Researcher: The target is a bacterial GST N-terminal domain-containing protein: MECLGPAEEPAKDHLALYYFDGCPFCVRVMRAIDTLRLNVELRNIYENREYLNELREVRGRTTVPVLRITSADGEDRWMPESADIVRYLQATYGQAAA

The starting binder is this antibody Fv: VH: QVQLQESGPGLVKPSETLSLTCTVSGFSKTRYVDHWVRQAPGKGLEWLGVIDYDGFTIYNTPFTSRLTISVDTSKNQFSLKLSSVTAADTAVYYCARADSDSIAHWGQGTLVTVSS VL: EIVLTQSPDFQSVTPKEKVTITCRASQSVSISLHWYQQKPDQSPKLLIKHVSESVSGIPSRFSGSGSGTDFTLTINSLEAEDAATYYCQQSKKGISTFGQGTKLEIK

Predicted starting complex, target first:
């Protein structure tokens, strides 16, 4: 009899924010990330053209901010609009004092 | 073609609140943000802050306690209030609109003098 | 705070010559650096955005270069109407600052 235990940690979404410096809409999201103390990969579209090209291929436009949410099973969600992103982060990772 | 015009009192007494309105005409074809920038006589440009049409603001650090920028999208206007003014706040005040992080559209500026 | 230091503060220049103005940032601003021209009693006018991107209606004699912390505005073959004050502006993280300005006068 053999016992193969997988690494049993809760599945966690990987968060990546497509942005550029100086974008006020991006700053709005970054402040929410900082307030919630979230671990979000920052992808500056002006520092790496691969990120810019990726946005264009997936979304048909290069507007930022865009939050890319990759689930543990590899599903991608691409969420535009700073207000929507902030709402999502607050709802998903925010903890109201109970 | 976007045009911006500052309006408000040209003379404000020390310790009072400086209040300006920028009226924007024309339509922006992209998302935009609106700025206030000032220039004391004979001096350089000083950025005050920015607002989007949802009312989200970023203020320059020295002004965070005195500055309020607000927007009224139904009137295509945004405004500046700077409290507790001194002679150091005497300047030409510009409103401006940007469709990115560079500022492409500027008002003609209005001089505000802080004097008793 | 990101401080932008321009050089020189003032320059007396001759028409037809090449003129360079530098802007140094106290920390990296990536490509979030822009150049403006301001003539006496006029509003600032955007000349160059994102270091080197051209702006519609701006003469081709104006160009920009640099990256990170060191940036240059170049006027190739100066014209008399280019007498003005020039400002760099950084916009990293949404909080902007301007350089102190460089004034160009015609000899």
């Amino acid at each position: 009899m053999e016992c193969l235990g997988p690494a049993e940690e809760p599945a966690k979404d990987h968060l990546a924010l497509y942005y550029f410096d100086g974008c006020p809409f991006c700053v709005r999201v970054m402040r929410a990330i900082d307030t919630l103390r979230l671990n979000v990969e920052l992808r500056n579209i002006y520092e790496n053209r691969e990120y810019l090209n990726e946005l264009r291929e997936v979304r048909g436009r290069t507007t930022v901010p865009v939050l890319r949410i990759t689930s543990a099973d590899g599903e991608d969600r691409w969420m535009p609009e700073s207000a929507d992103i902030v709402r999502y982060l607050q709802a998903t990772y925010g903890q109201a004092a109970a | 073609q976007v045009q911006l015009q500052e309006s408000g009192p040209g003379l404000v007494k020390p310790s009072e609140t400086l209040s300006l309105t920028c009226t924007v005409s024309g339509f922006s074809k992209t998302r935009y943000v609106d700025h206030w920038v000032r220039q004391a006589p004979g001096k350089g440009l000083e950025w005050l802050g920015v607002i989007d049409y949802d009312g989200f603001t970023i203020y320059n650090t020295p002004f965070t306690s005195r500055l309020t920028i607000s927007v009224d999208t139904s009137k295509n206007q945004f405004s500046l209030k700077l409290s507790s003014v001194t002679a150091a706040d005497t300047a030409v005040y510009y409103c401006a609109r940007a469709d990115s992080d560079s500022i492409a559209h500027w008002g003609q500026g209005t001089l505000v003098t802080v004097s008793s | 705070e990101i401080v932008l230091t321009q050089s020189p503060d003032f320059q007396s220049v001759t028409p037809k010559e090449k003129v360079t103005i530098t802007c140094r940032a106290s920390q990296s601003v990536s490509i979030s650096l822009h150049w403006y021209q301001q003539k006496p009693d006029q509003s600032p006018k955007l000349l160059i955005k994102h270091v080197s991107e051209s702006v519609s209606g701006i003469p081709s004699r104006f160009s920009g270069s640099g990256s990170g912390t060191d940036f240059t505005l170049t006027i190739n073959s100066l014209e008399a109407e280019d007498a003005a004050t020039y400002y760099c502006q950084q916009s990293k993280k949404g909080i902007s600052t301007f350089g102190q300005g460089t004034k160009l006068e015609i000899k």

Where do they meet?

Modeller: All structures and outcomes here are computed, not measured. H: and L: mark the binder's heavy and light chains, each numbered sequentially; unprefixed residues are the target's.

The heavy chain covers a helix, with H:V33 against P24 and F25, H:F56 against V27, R28 and R31, and H:I58 against V27. Salt bridges join H:D54 to R28 and H:R31 to E81. In the target's loops, H:D101 meets F20 and G22, L:S32 and L:K92 meet D21, and L:I31 meets Y46.

Researcher: How do V to P at position H:50 and F to E at position H:56 affect this binder?

Modeller: The variant probably underperforms the start. It cannot be placed reliably, so its contacts are unknown. H:V50 has no stable contact to lose, but proline may distort the backbone, while glutamate removes the ring lying along the helix.

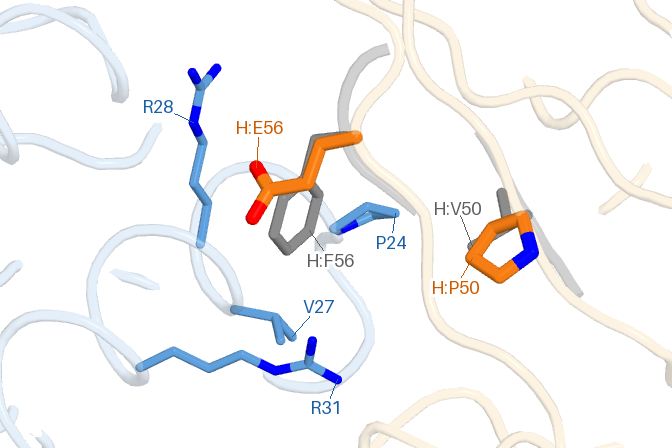
H:V50P and H:F56E overlaid on the earlier pose near P24, V27, R28 and R31, with old side chains gray, new ones orange and target residues blue. Each close-up shows one of several predicted models, with close polar atoms joined by dashes; some don't hold up in repeat predictions, and the text doesn't count them.

Researcher: Do R to L at position H:31 and D to W at position H:54 make a better binder?

Modeller: No, a worse one is predicted, with no dependable binding geometry. Neither replacement can keep the salt bridges to E81 and R28, which may explain it.

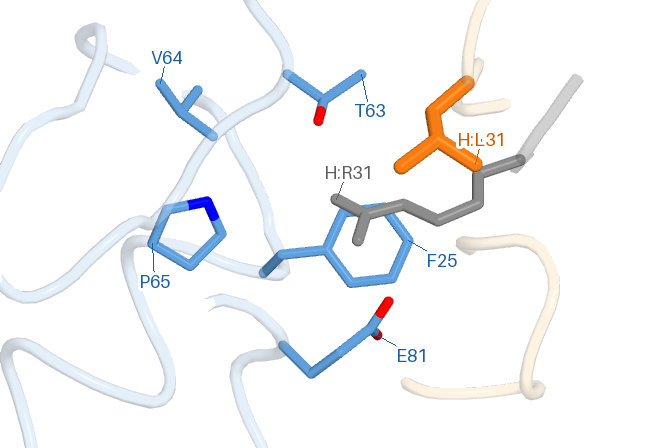
H:R31L with F25, T63, V64, P65 and E81.

Researcher: Characterise the effect of A to M at position H:98 and I to V at position L:31.

Modeller: Favourable: predicted binding improves, and this becomes the current lead. Methionine in CDR-H3 reaches F20, where alanine has no lasting contact. The shorter valine in CDR-L1 keeps Y46 and adds E47. H:D101 also leaves G22 and hydrogen-bonds to Y46, and H:Y53 meets F25. Better coverage of these aromatic rings may be the gain, though neither mutation can take sole credit.

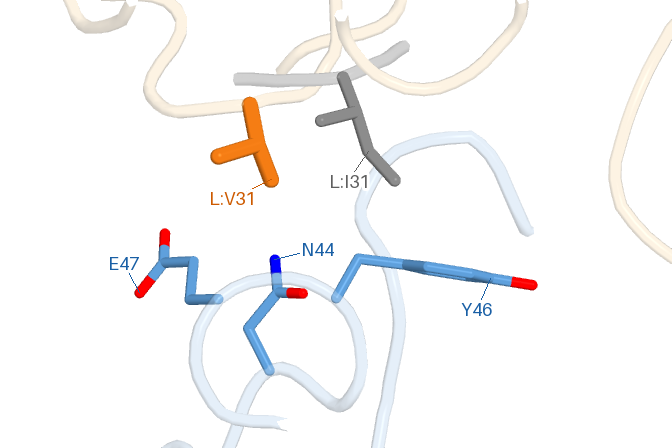
L:I31V with N44, Y46 and E47.

Researcher: Evaluate S to A at position H:100 with S to G at position L:32.

Modeller: It probably matches the current lead, which stays. Either residue at H:100 only grazes F20. Glycine gives up serine's hydrogen bond to D21, and L:K92 loses its salt bridge there too, suggesting that this grip on D21 is dispensable.

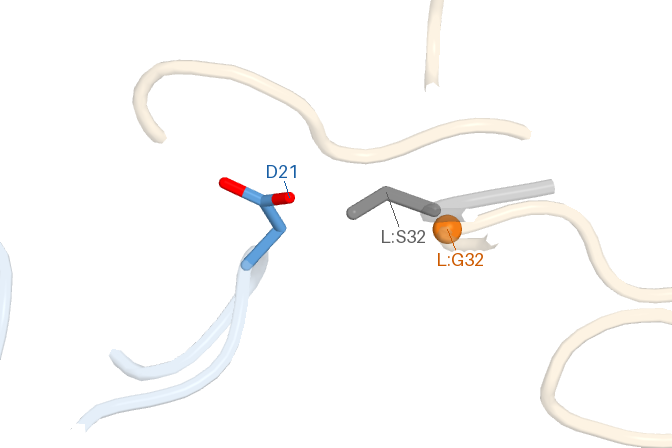
L:S32G with D21.

Researcher: Do F to L at position H:56 and K to H at position L:92 improve binding?

Modeller: No, the prediction is far worse, and no trustworthy pose emerges. Leucine lacks the broad ring that spans P24, V27, R28 and R31, and mostly neutral histidine is a poor substitute in the D21 salt bridge. Either could contribute.

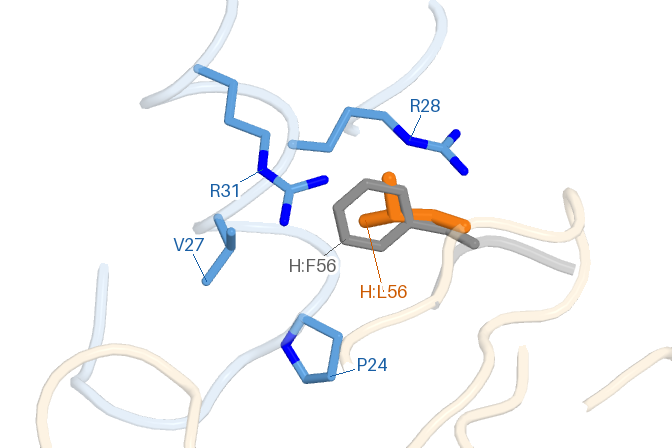
H:F56L with P24, V27, R28 and R31.

Researcher: What is the effect of V to L at position H:33 and K to Q at position L:93?

Modeller: Very unfavourable: modelled binding suffers greatly, and the variant's placement is uncertain. H:V33 in CDR-H1 rests on P24 and F25, while L:K93 only skims D21 and V27. I suspect the longer leucine crowds a snug site.

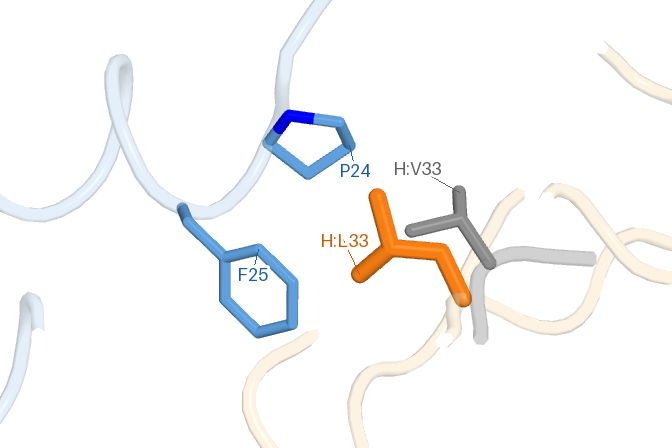
H:V33L with P24 and F25.

Researcher: How does Y to P at position H:32 with S to V at position H:100 compare?

Modeller: It probably outperforms the current lead, and both mutations are carried forward. The contacts do not explain why: before and after, H:32 merely brushes F25 and H:100 brushes F20. Proline and branched valine restrict backbone motion, so they might steady their loops.

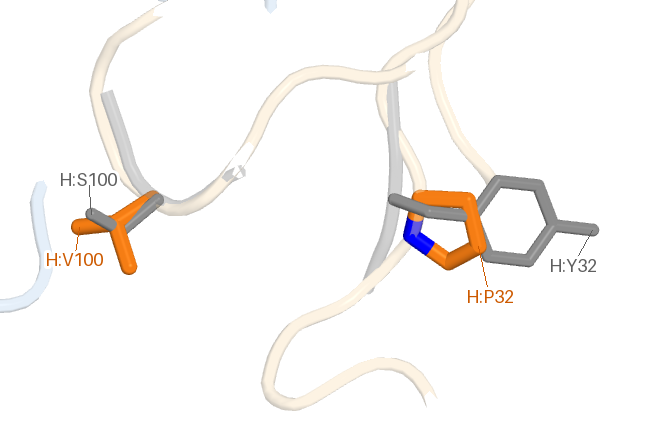
H:S100V and H:Y32P, with no target residue close enough to be drawn.

Researcher: Do D to S at position H:52 and Y to K at position H:53 make it better?

Modeller: No, it is predicted to be about the same, so neither is kept. In CDR-H2, serine lies against F25 as aspartate does, and lysine stays as peripheral to that ring as tyrosine.

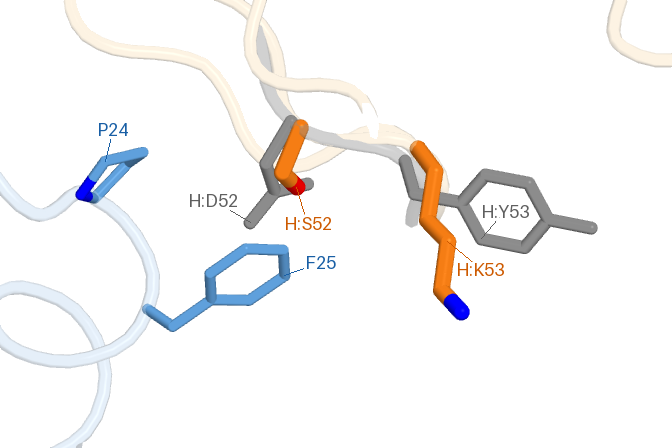
H:D52S and H:Y53K with P24 and F25.

Researcher: Characterise F to M at position H:56 with H to I at position L:50.

Modeller: Unfavourable: binding is expected to suffer. Methionine keeps P24 and R28 but loses V27 and R31. Isoleucine in CDR-L2 still meets Y46, though L:E53 slips off it and L:S32 loosens against D21. A new backbone hydrogen bond from L:S91 to G22 apparently cannot offset the thinner coverage.

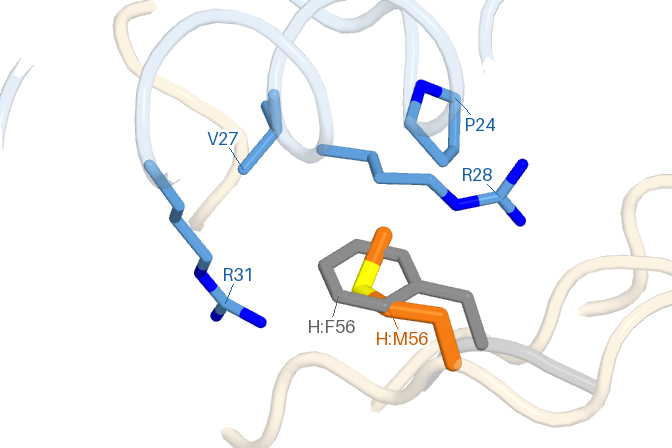
H:F56M with P24, V27, R28 and R31.

Researcher: Evaluate V to I at position L:55 with K to N at position L:93.

Modeller: It probably ties with the current lead and is not adopted. L:55 makes no persistent contact either way, and L:93 remains at the fringe of D21 and V27, so its charge seems to matter little.

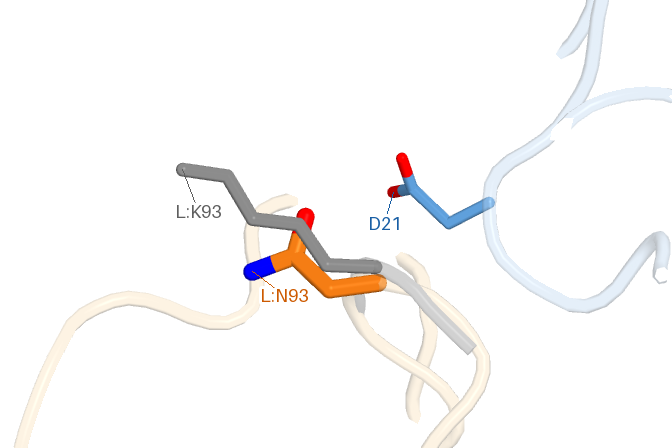
L:K93N with D21.

Researcher: Do F to Y at position H:56 and D to G at position H:101 give a better binder?

Modeller: No, a far worse one is predicted. Tyrosine gains a hydrogen bond to R31 but loses V27. Glycine abandons Y46, hydrogen bond included, and hardly reaches F20. The L:S91 backbone bond to G22 appears, but L:E53 loses a salt bridge to R49 and L:G94 a backbone bond to D21. Removing a CDR-H3 anchor is a plausible cause, though tyrosine may share the blame.

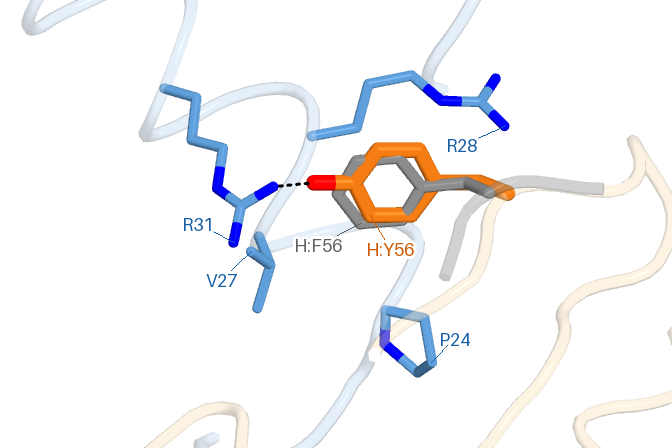
H:F56Y with P24, V27, R28 and R31.

Researcher: What is the effect of R to Y at position H:31 and K to I at position L:92?

Modeller: Neutral: computed binding is essentially unaltered, and the current lead stands. Salt bridges to E81 and D21 give way to tyrosine against F25 and isoleucine against D21, while L:S32 eases off D21. Either those bridges add little or the new packing compensates.

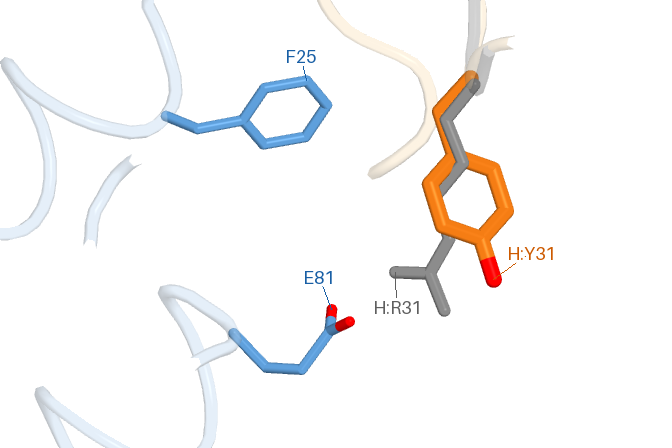
H:R31Y with F25 and E81.

Researcher: How does D to A at position H:52 with Y to S at position H:53 compare?

Modeller: It probably outperforms the current lead, and replaces it. Alanine keeps F25 and adds P24, while serine, like tyrosine, scarcely reaches F25. A nonpolar side chain at H:52 may suit these rings better than aspartate or the earlier serine, although H:53 changes in both variants.

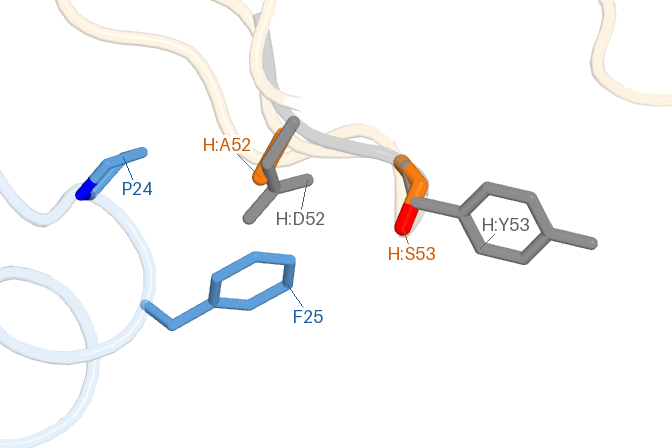
H:D52A and H:Y53S with P24 and F25.

Researcher: Do D to T at position H:54 and I to R at position H:58 improve binding?

Modeller: No, it is predicted to be far weaker. Threonine forfeits the R28 salt bridge. Arginine keeps V27 but loses P24 and brings positive charge near R31. Both changes plausibly work against this positively charged face of the helix.

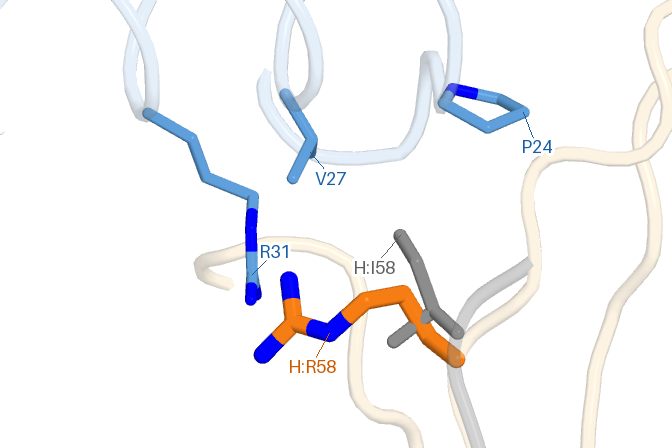
H:I58R with P24, V27 and R31.

Researcher: Characterise A to V at position H:52 with S to A at position H:53.

Modeller: Neutral: predicted binding is much the same, so the current lead stays. Valine retains P24 and F25, consistent with a nonpolar preference there. H:53 loses its faint touch on F25 and H:F56 loses V27, at no evident net cost.

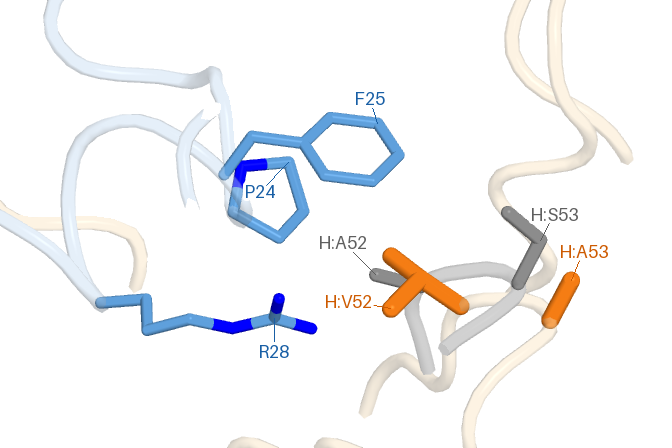
H:A52V and H:S53A with P24, F25 and R28.

Researcher: Evaluate V to I at position H:33 with V to R at position L:31.

Modeller: It probably underperforms the current lead. Isoleucine still meets P24 and F25, but H:A52 loses P24, perhaps through crowding. Arginine makes only glancing contact with Y46 and E47, where valine fits closely, and L:S32 loosens against D21. Extra bulk at either position could be responsible.

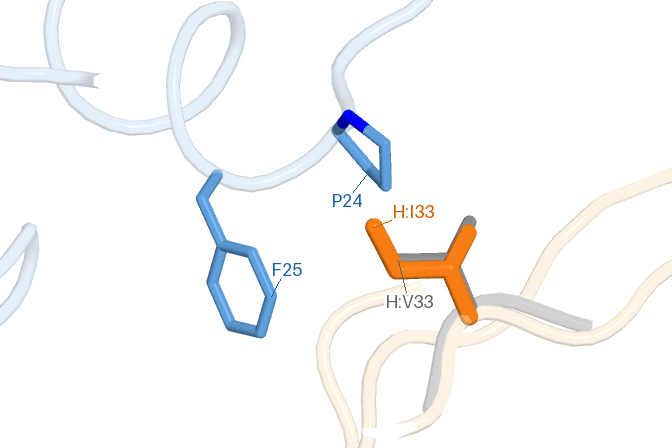
H:V33I with P24 and F25.

Researcher: Which design is best overall?

Modeller: The one combining H:P32, H:A52, H:S53, H:M98, H:V100 and L:V31. It has a confidently modelled interface and is predicted to bind far better than the start: VH: QVQLQESGPGLVKPSETLSLTCTVSGFSKTRPVDHWVRQAPGKGLEWLGVIASDGFTIYNTPFTSRLTISVDTSKNQFSLKLSSVTAADTAVYYCARMDVDSIAHWGQGTLVTVSS VL: EIVLTQSPDFQSVTPKEKVTITCRASQSVSVSLHWYQQKPDQSPKLLIKHVSESVSGIPSRFSGSGSGTDFTLTINSLEAEDAATYYCQQSKKGISTFGQGTKLEIK

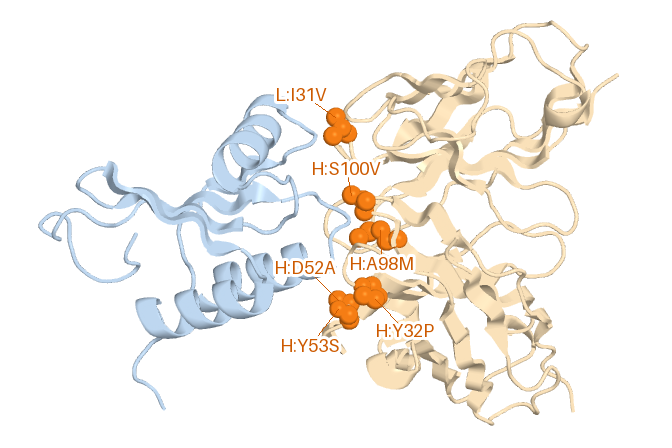
The whole final complex, target pale blue and binder pale orange, with side chains that differ from the start as orange spheres.

Researcher: What does this target want from a binder?

Modeller: The mutations come in pairs, so individual preferences are inferred. The predictions favour a close nonpolar fit around P24, F25 and V27: valine at H:33, alanine or valine at H:52, phenylalanine at H:56 and isoleucine at H:58, with acidic H:D54 facing R28. Around F20, Y46 and E47, they favour hydrogen-bonding H:D101 and compact L:V31, which arrives together with H:M98. H:P32 and H:V100 are favoured as a pair, possibly for loop shape.

The salt bridges to E81 and D21 appear replaceable. The predictions argue against enlarging H:33 or L:31, replacing H:F56, removing the aspartates at H:54 and H:101, or placing positive charge beside the target's R31.